# Mutating a minibinder against a CZB domain-containing protein

The target was a CZB domain-containing protein from Paracoccaceae, possibly a single domain of it.

Target sequence: MNETLHTALRQAIGAHFSWQLHLKSGIDTGKAPMPLDQASACDCCDFGKWLAAPEQKAALGESVQFRVIDRLHREFHLCAGRVVEQIALGDLEAAHRLLETEFKPQSEHLVAGLSKWLREAGRGEAA

Starting binder sequence: NGFFSSFFSGFSKREQKIFELAVDLFLELVEVDDENLEELFEELYQKFLDLYSQGDDSDKFKDLIEIVKQQMEKVFKERLKKR

In silico complex, binder last:
């Protein structure tokens, strides 16, 4: 359990750092880096599937950390979807504005929350 | 490892490796105890500069490393304030 959580949090941090790059690349090329539904759905990524699994809800669903991360992760993907939508529509100035003013702060909140949970897991619930 | 493969299929193996190293440096800072925080940050910052010099000059690669570095700086500042 704790080793699995620690590994999932490390991998989630790395995976979610990459989203800002993919969105920026989409703005630079004018081509959406993934389909809108894939960007905006929090259960399409590996971490989202891990969060949604019944065993995680049974083991972790009562924890404040799980509930906070579940919310931040959902908000992250909604924000990513808004950027992808503007890229797909060709409004690259709007996409850039959303990336800088909405997505980047949301991504930083998610990574910071994942990082805090990782530290707590390493101290008391470490693998 | 698992979570990276679907998002990195469009990057070279070298770019993916450098990104993984940058994330590992970030994670070292996240997990360090408070008494070693400042010393480790100085070491990690220098290692980030070394990674930067090893990469391509493309804007895409520079953006990749900068994203991780900026978050590392935020973590450091927040942890200093709590000390």
């Amino acid at each position: 359990m704790n080793e699995t959580l620690h590994t999932a949090l490390r991998q989630a941090i790395g995976a979610h750092f990459s989203w800002q790059l993919h969105l920026k690349s989409g703005i630079d090329t004018g081509k959406a880096p993934m389909p809108l539904d894939q960007a905006s759905a929090c259960d399409c990524c590996d971490f989202g599937k891990w969060l949604a699994a019944p065993e995680q809800k049974a083991a972790l669903g009562e924890s404040v950390q799980f509930r906070v991360i579940d919310r931040l992760h959902r908000e992250f993907h909604l924000c990513a979807g808004r950027v992808v939508e503007q890229i797909a529509l060709g409004d690259l100035e709007a996409a850039h504005r959303l990336l800088e003013t909405e997505f980047k702060p949301q991504s930083e909140h998610l990574v910071a929350g994942l990082s805090k949970w990782l530290r707590e897991a390493g101290r008391g619930e470490a693998a | 490892n698992g979570f990276f493969s679907s998002f990195f299929s469009g990057f070279s193996k070298r770019e993916q490796k450098i990104f993984e190293l940058a994330v590992d440096l970030f994670l070292e800072l996240v997990e360090v105890d408070d008494e070693n925080l400042e010393e480790l940050f100085e070491e990690l910052y220098q290692k980030f500069l070394d990674l930067y010099s090893q990469g391509d000059d493309s804007d895409k690669f520079k953006d990749l490393i900068e994203i991780v570095k900026q978050q590392m700086e935020k973590v450091f500042k927040e942890r200093l304030k709590k000390r």

All structures and effects described here are a model's predictions and have not been verified by experiment.

## Trial 1: F3Q and D63E

With F3Q and D63E, computed binding stayed about level, and the starting design remained the reference. In the binder's N-terminal loop, F3 had packed against target A8, Q11, D46 and F47, whereas glutamine reached only target C45. In helix 3, the longer E63 preserved the salt bridge to target K24.

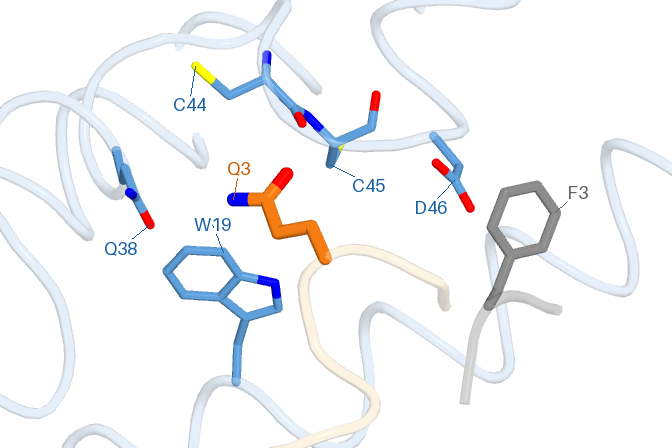
Binder F3Q near target C45 and D46, with the old binder overlaid on the new pose (old side chain gray, new orange, target residues blue). Throughout, dashed lines are the polar contacts of just the one model drawn; the text counts only contacts that most of the models share.

## Trial 2: F7I and Q71L

F7I and Q71L lowered computed binding and were dropped. Isoleucine in the loop still touched target H22 but traded target W19 for A15 and S18. In helix 3, leucine packed against target F17, E108 and V111 as Q71 had, but lacked the amide to hydrogen-bond with the E108 backbone, a possible cause of the decline.

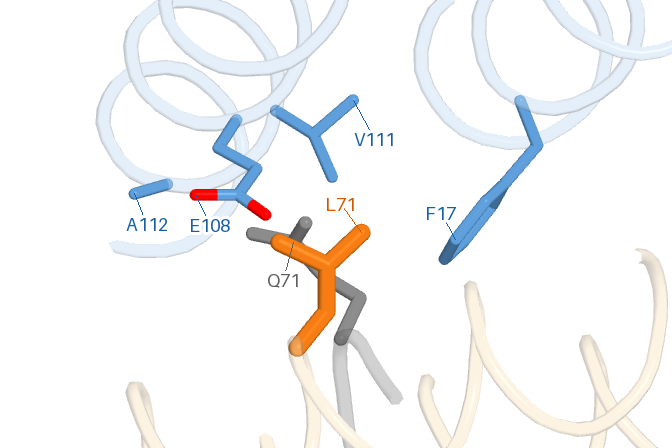
Binder Q71L beside target F17, E108 and V111.

## Trial 3: E20D and F26Y

Computed binding went up with E20D and F26Y, both in helix 1, and this design became the reference. Binder residue 20 had no stable target contact in either form. Tyrosine kept the ring against target I13 and F17 and added a hydrogen bond to target S115. That bond was the likelier contributor, although the mutations were not separated.

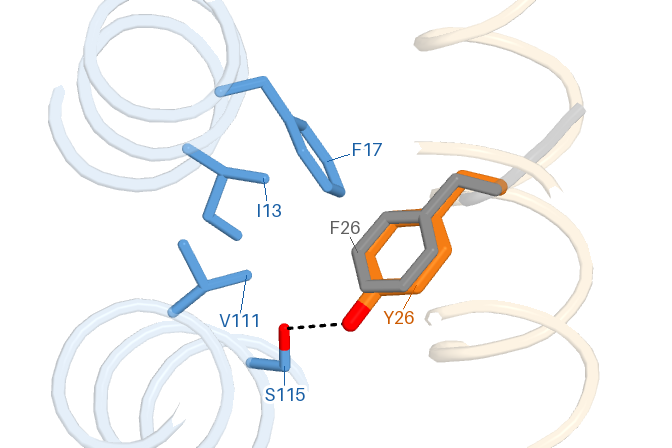
Binder F26Y among target I13, F17, V111 and S115.

## Trial 4: F8L and I67H

F8L and I67H raised computed binding, and both were carried forward. Loop residue 8 moved from target H22 to L21, a natural hydrophobic partner for leucine. In helix 3, histidine retained isoleucine's contacts with target F17 and Q20 and also reached E108. Its polar ring may have suited these partly polar surroundings.

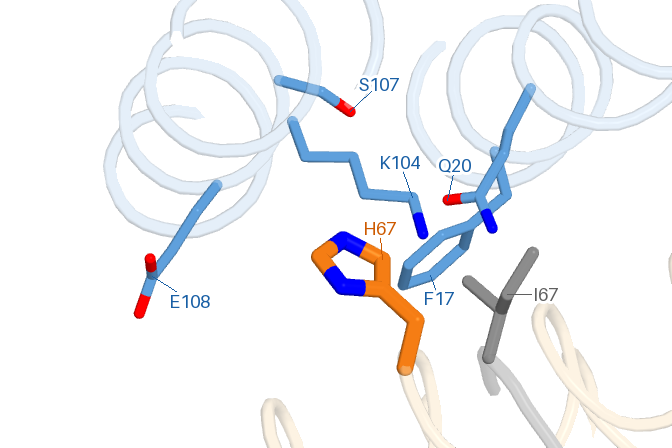
Binder I67H near target F17, Q20 and E108.

## Trial 5: V68W and Q71G

V68W and Q71G sent computed binding sharply down and were rejected. Both helix 3 residues had rested on target F17, but the variant could not be placed reliably. Tryptophan may have crowded the site, while glycine removed Q71's hydrogen-bonding side chain and could have weakened the helix.

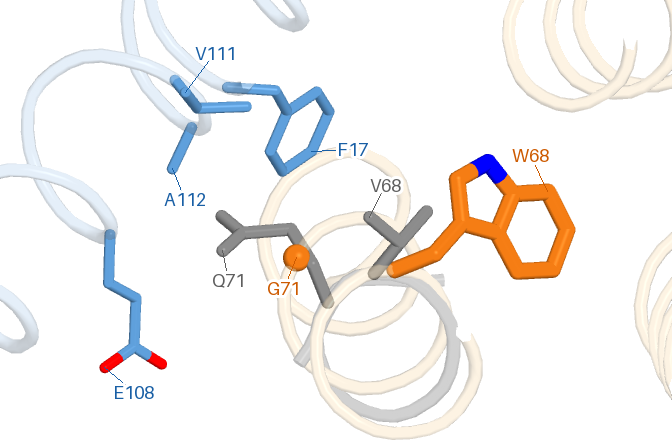
Binder Q71G and V68W, overlaid on the earlier pose, near target F17, E108 and V111.

## Trial 6: V30F and F61M

The pair V30F and F61M reduced computed binding, so the reference stood. In helix 1, V30 had fitted against target S115 and L118. Phenylalanine lay against S115, K116 and R119 instead, and the binder shifted, suggesting that the ring was too bulky. In helix 3, methionine lost F61's contact with target L21.

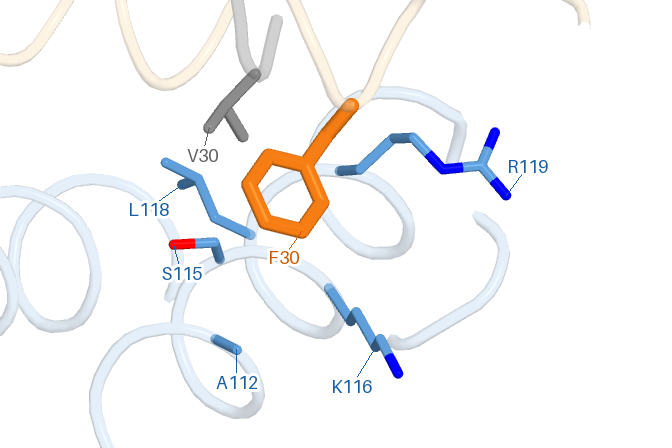
Binder V30F beside target S115, K116, L118 and R119.

## Trial 7: D34N and Q71H

Computed binding fell steeply with D34N and Q71H, and neither was kept. Neutral asparagine in helix 2 could not maintain D34's salt bridge to target R119. H71 touched only target F17, without the hydrogen bond to the E108 backbone. Losing polar anchors on separate helices may explain why the binder moved.

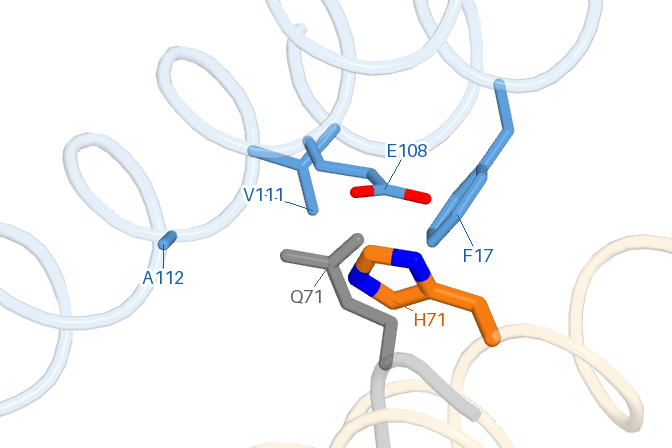
Binder Q71H near target F17, E108 and V111.

## Trial 8: F3Q and K82E

F3Q and K82E improved computed binding, giving a new reference. Loop residue 3 exchanged packing on target Q11 for a hydrogen bond to target R10. At the end of helix 3, K82 had sat near the similarly charged target K116; glutamate made no stable contact but presumably relieved the repulsion. F3Q had brought no gain in trial 1, though in a different background and with different contacts, so the credit remained uncertain.

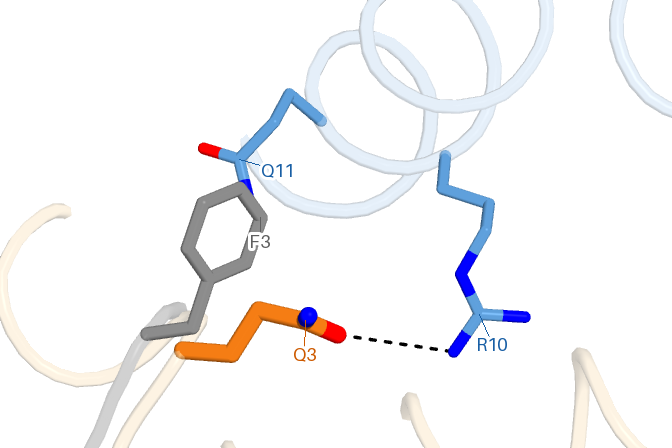
Binder F3Q beside target R10 and Q11.

## Trial 9: F61I and H67Q

F61I and H67Q, both in helix 3, left computed binding essentially unchanged and were not adopted. Isoleucine packed on target L21, which F61 now only grazed. Glutamine gave up histidine's packing on target F17 and E108 for a hydrogen bond to Q20. The gains and losses may have cancelled.

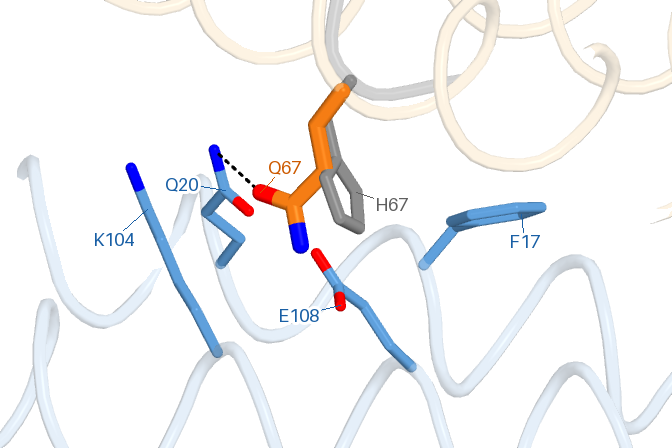
Binder H67Q near target F17, Q20 and E108.

## Trial 10: F4V and E31Y

A large drop in computed binding followed F4V and E31Y, which were discarded. The loop's F4 had covered target Q11 and G14, but the smaller valine merely brushed Q11. In helix 1, E31 had hydrogen-bonded to target H6 and formed a salt bridge with R10. Tyrosine replaced neither interaction, lying against target L118 and R119 as the binder shifted.

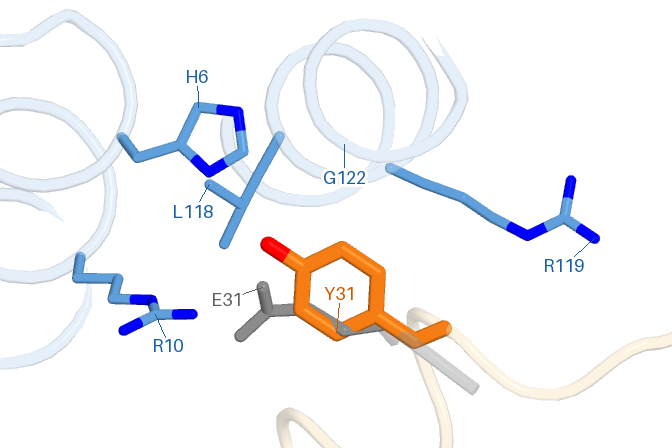
Binder E31Y among target H6, R10, L118 and R119.

## Trial 11: F4Y and D34V

F4Y and D34V cut computed binding severely, leaving the reference in place. Tyrosine preserved the loop's packing on target Q11 and G14, whereas valine in helix 2 abolished the salt bridge to target R119. Together with trial 7, this pointed to a need for negative charge at binder position 34, though a cost from the added hydroxyl could not be excluded.

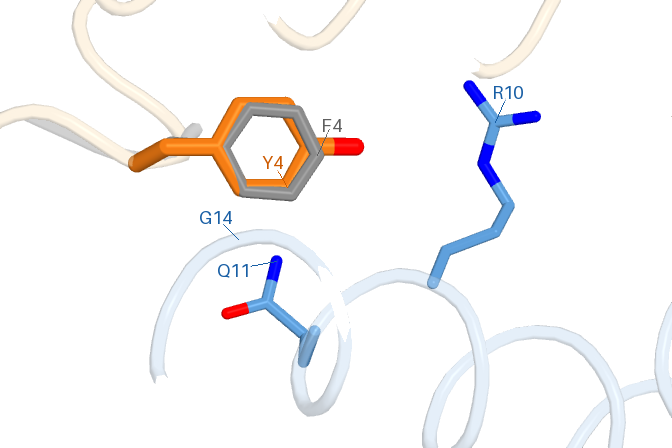
Binder F4Y beside target R10, Q11 and G14.

## Trial 12: F7V and Y26F

Computed binding went down with F7V and Y26F, and both were set aside. Valine kept the loop's backbone hydrogen bond to target H22 but lost the ring's packing on target Q11, G14 and A15. Restoring phenylalanine in helix 1 removed the hydrogen bond to target S115, consistent with the hydroxyl having helped in trial 3.

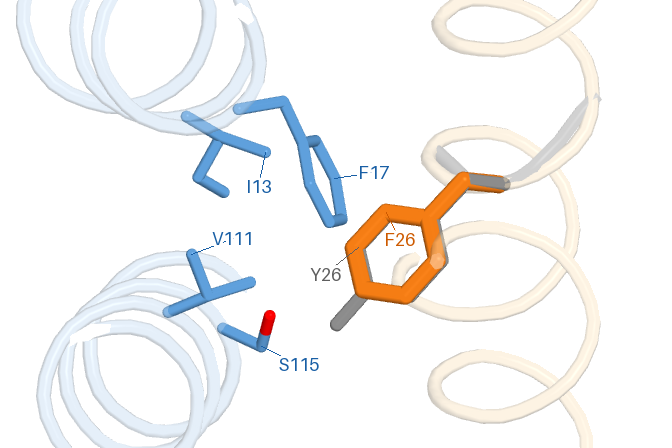
Binder Y26F among target I13, F17, V111 and S115.

## Trial 13: Q3V and L27V

Q3V and L27V were rejected after computed binding dropped sharply. Valine in the loop could not reproduce Q3's hydrogen bond to target R10. In helix 1, V27 still touched R10 but exchanged target I13 for L118, and the binder changed position. Leucine's extra reach may have helped seat that helix.

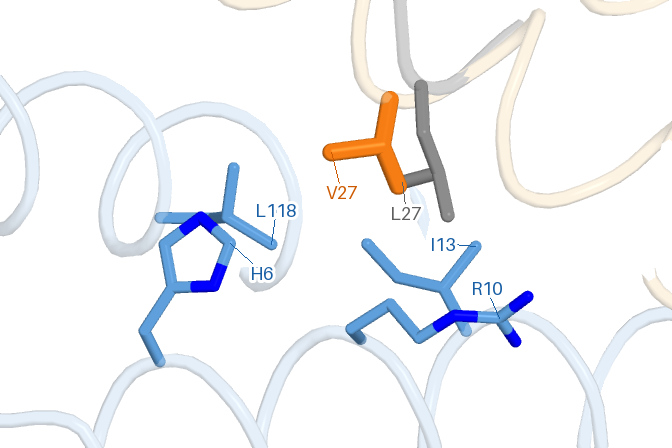
Binder L27V near target R10, I13 and L118.

## Trial 14: E31L and D63E

With E31L and D63E, computed binding went far down, and the reference was retained. L31 still packed on target L118 but lost the polar links to H6 and R10. In helix 3, E63 touched target K24, where D63 had only skimmed Q20. Since D63E had appeared tolerable in trial 1, the missing carboxylate at position 31 was the more plausible cause.

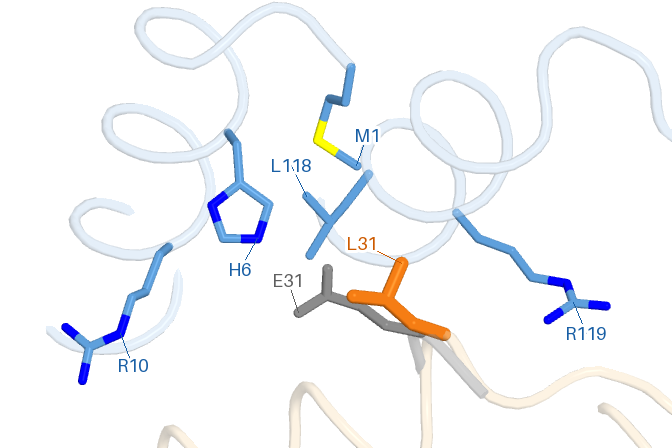
Binder E31L beside target H6, R10 and L118.

## Trial 15: F19H and D63A

F19H and D63A weakened computed binding and were not kept. In helix 1, F19 had packed against target F17 and S18, while the more polar histidine lay against L21 instead. Position 63 made only a glancing contact before and after, so the loss of phenylalanine's packing probably mattered more.

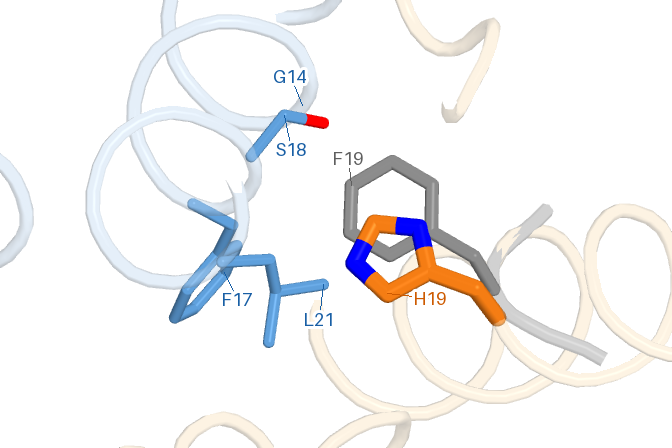
Binder F19H near target F17, S18 and L21.

## Trial 16: F11Y and Q71M

Computed binding declined with F11Y and Q71M, so the reference held. The loop's F11 had nestled against target L21, H22 and S25, but tyrosine scarcely reached L21. M71 kept glutamine's packing and added target A112, yet lacked the hydrogen bond to the target E108 backbone. The extra hydrophobic contact apparently did not offset these losses.

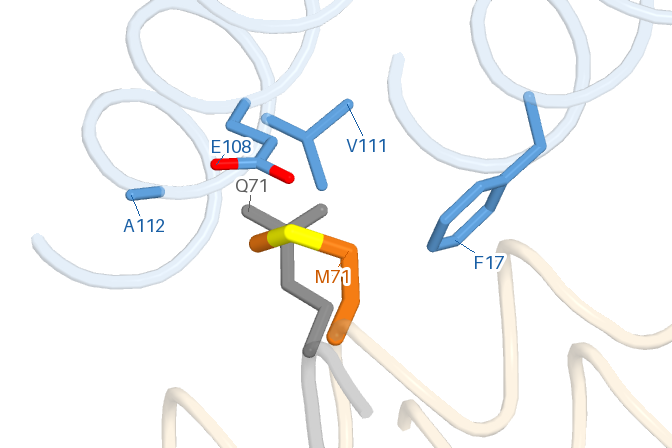
Binder Q71M among target F17, E108, V111 and A112.

## Trial 17: F19L and V30K

F19L and V30K, both in helix 1, brought computed binding down steeply and were discarded. No dependable binding arrangement emerged, so contacts could not explain the result. Leucine removed the ring beside target F17, and lysine put a long, positive side chain where valine had met target L118, near R119. Either could have been disruptive.

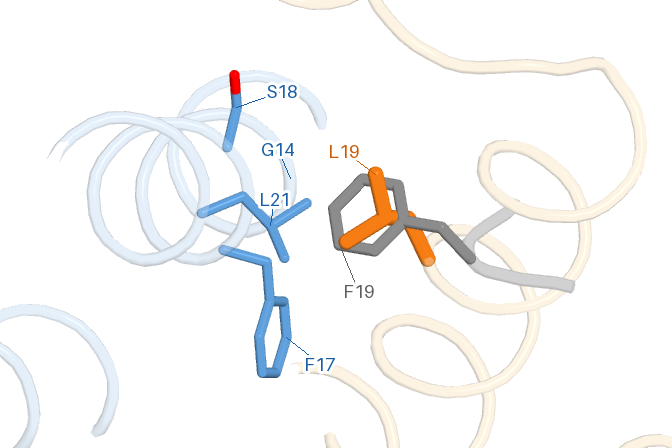
Binder F19L near target F17, S18 and L21.

## Trial 18: F19I and H67D

F19I and H67D produced a large fall in computed binding, and neither was adopted. Isoleucine lost F19's packing on target F17 and S18. Aspartate hydrogen-bonded to target Q20 but abandoned F17 and E108. Glutamine had made a similar exchange in trial 9 without a net penalty, suggesting that the lost F19 ring, or a negative charge near target E108, was responsible.

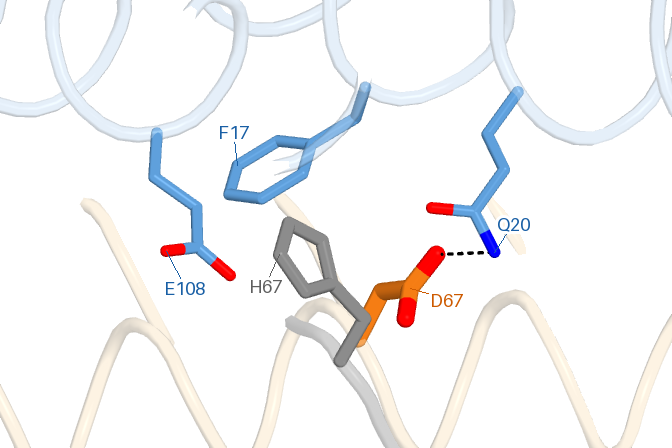
Binder H67D near target F17, Q20 and E108.

## Trial 19: H67L and Q71H

Computed binding decreased with H67L and Q71H in helix 3, and the reference was unchanged. Leucine packed on target F17, Q20 and L21 but left E108. H71 matched glutamine's packing without its hydrogen bond to the target E108 backbone. Every variant replacing Q71 had fared worse, although each also carried another mutation.

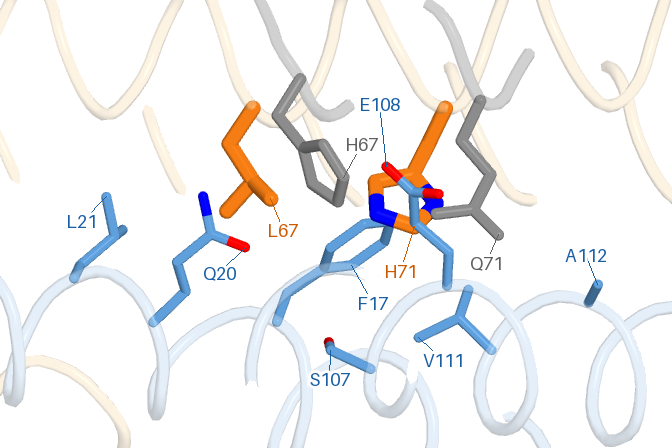
Binder H67L and Q71H near target F17, Q20, L21, E108 and V111.

## The final design

The best design came from trial 8 and carried F3Q, F8L, E20D, F26Y, I67H and K82E. Its computed binding was far above the starting design's, and its interface was modelled with confidence.

Final binder sequence: NGQFSSFLSGFSKREQKIFDLAVDLYLELVEVDDENLEELFEELYQKFLDLYSQGDDSDKFKDLIEHVKQQMEKVFKERLKER

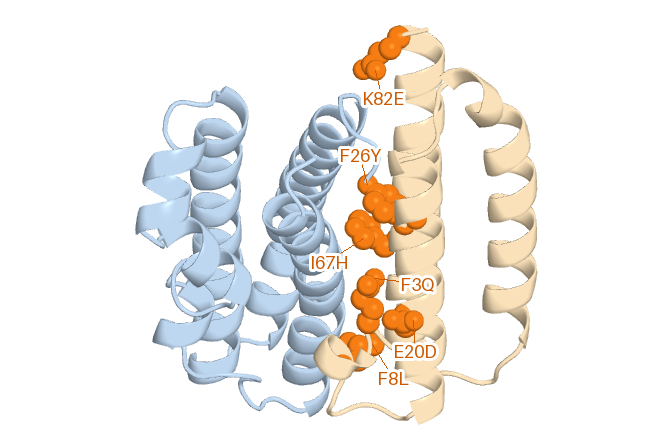
The final complex, with the target pale blue, the binder pale orange and side chains differing from the start as orange spheres.

## What the target wanted from a binder

Because mutations came in pairs, preferences at single positions were inferences. The predictions favored hydrophobic packing around target I13, F17 and L21. This came from binder F19, Y26, L27 and a compact V68, with the loop's F4, F7, L8 and F11 covering the stretch from target Q11 to S25. A small V30 suited the site beside target L118.

They also favored specific polar partners: binder E31 for target H6 and R10, D34 for target R119, the Y26 hydroxyl for target S115, and the Q71 amide for the target E108 backbone. Neutral, polar histidine or glutamine suited binder position 67, and removing the positive charge at 82 may have helped.

The changes to avoid, by these predictions, were removing the acids at binder positions 31 and 34, replacing F19 or Q71, shrinking F4, F7 or L27, and putting large side chains at 30 or 68.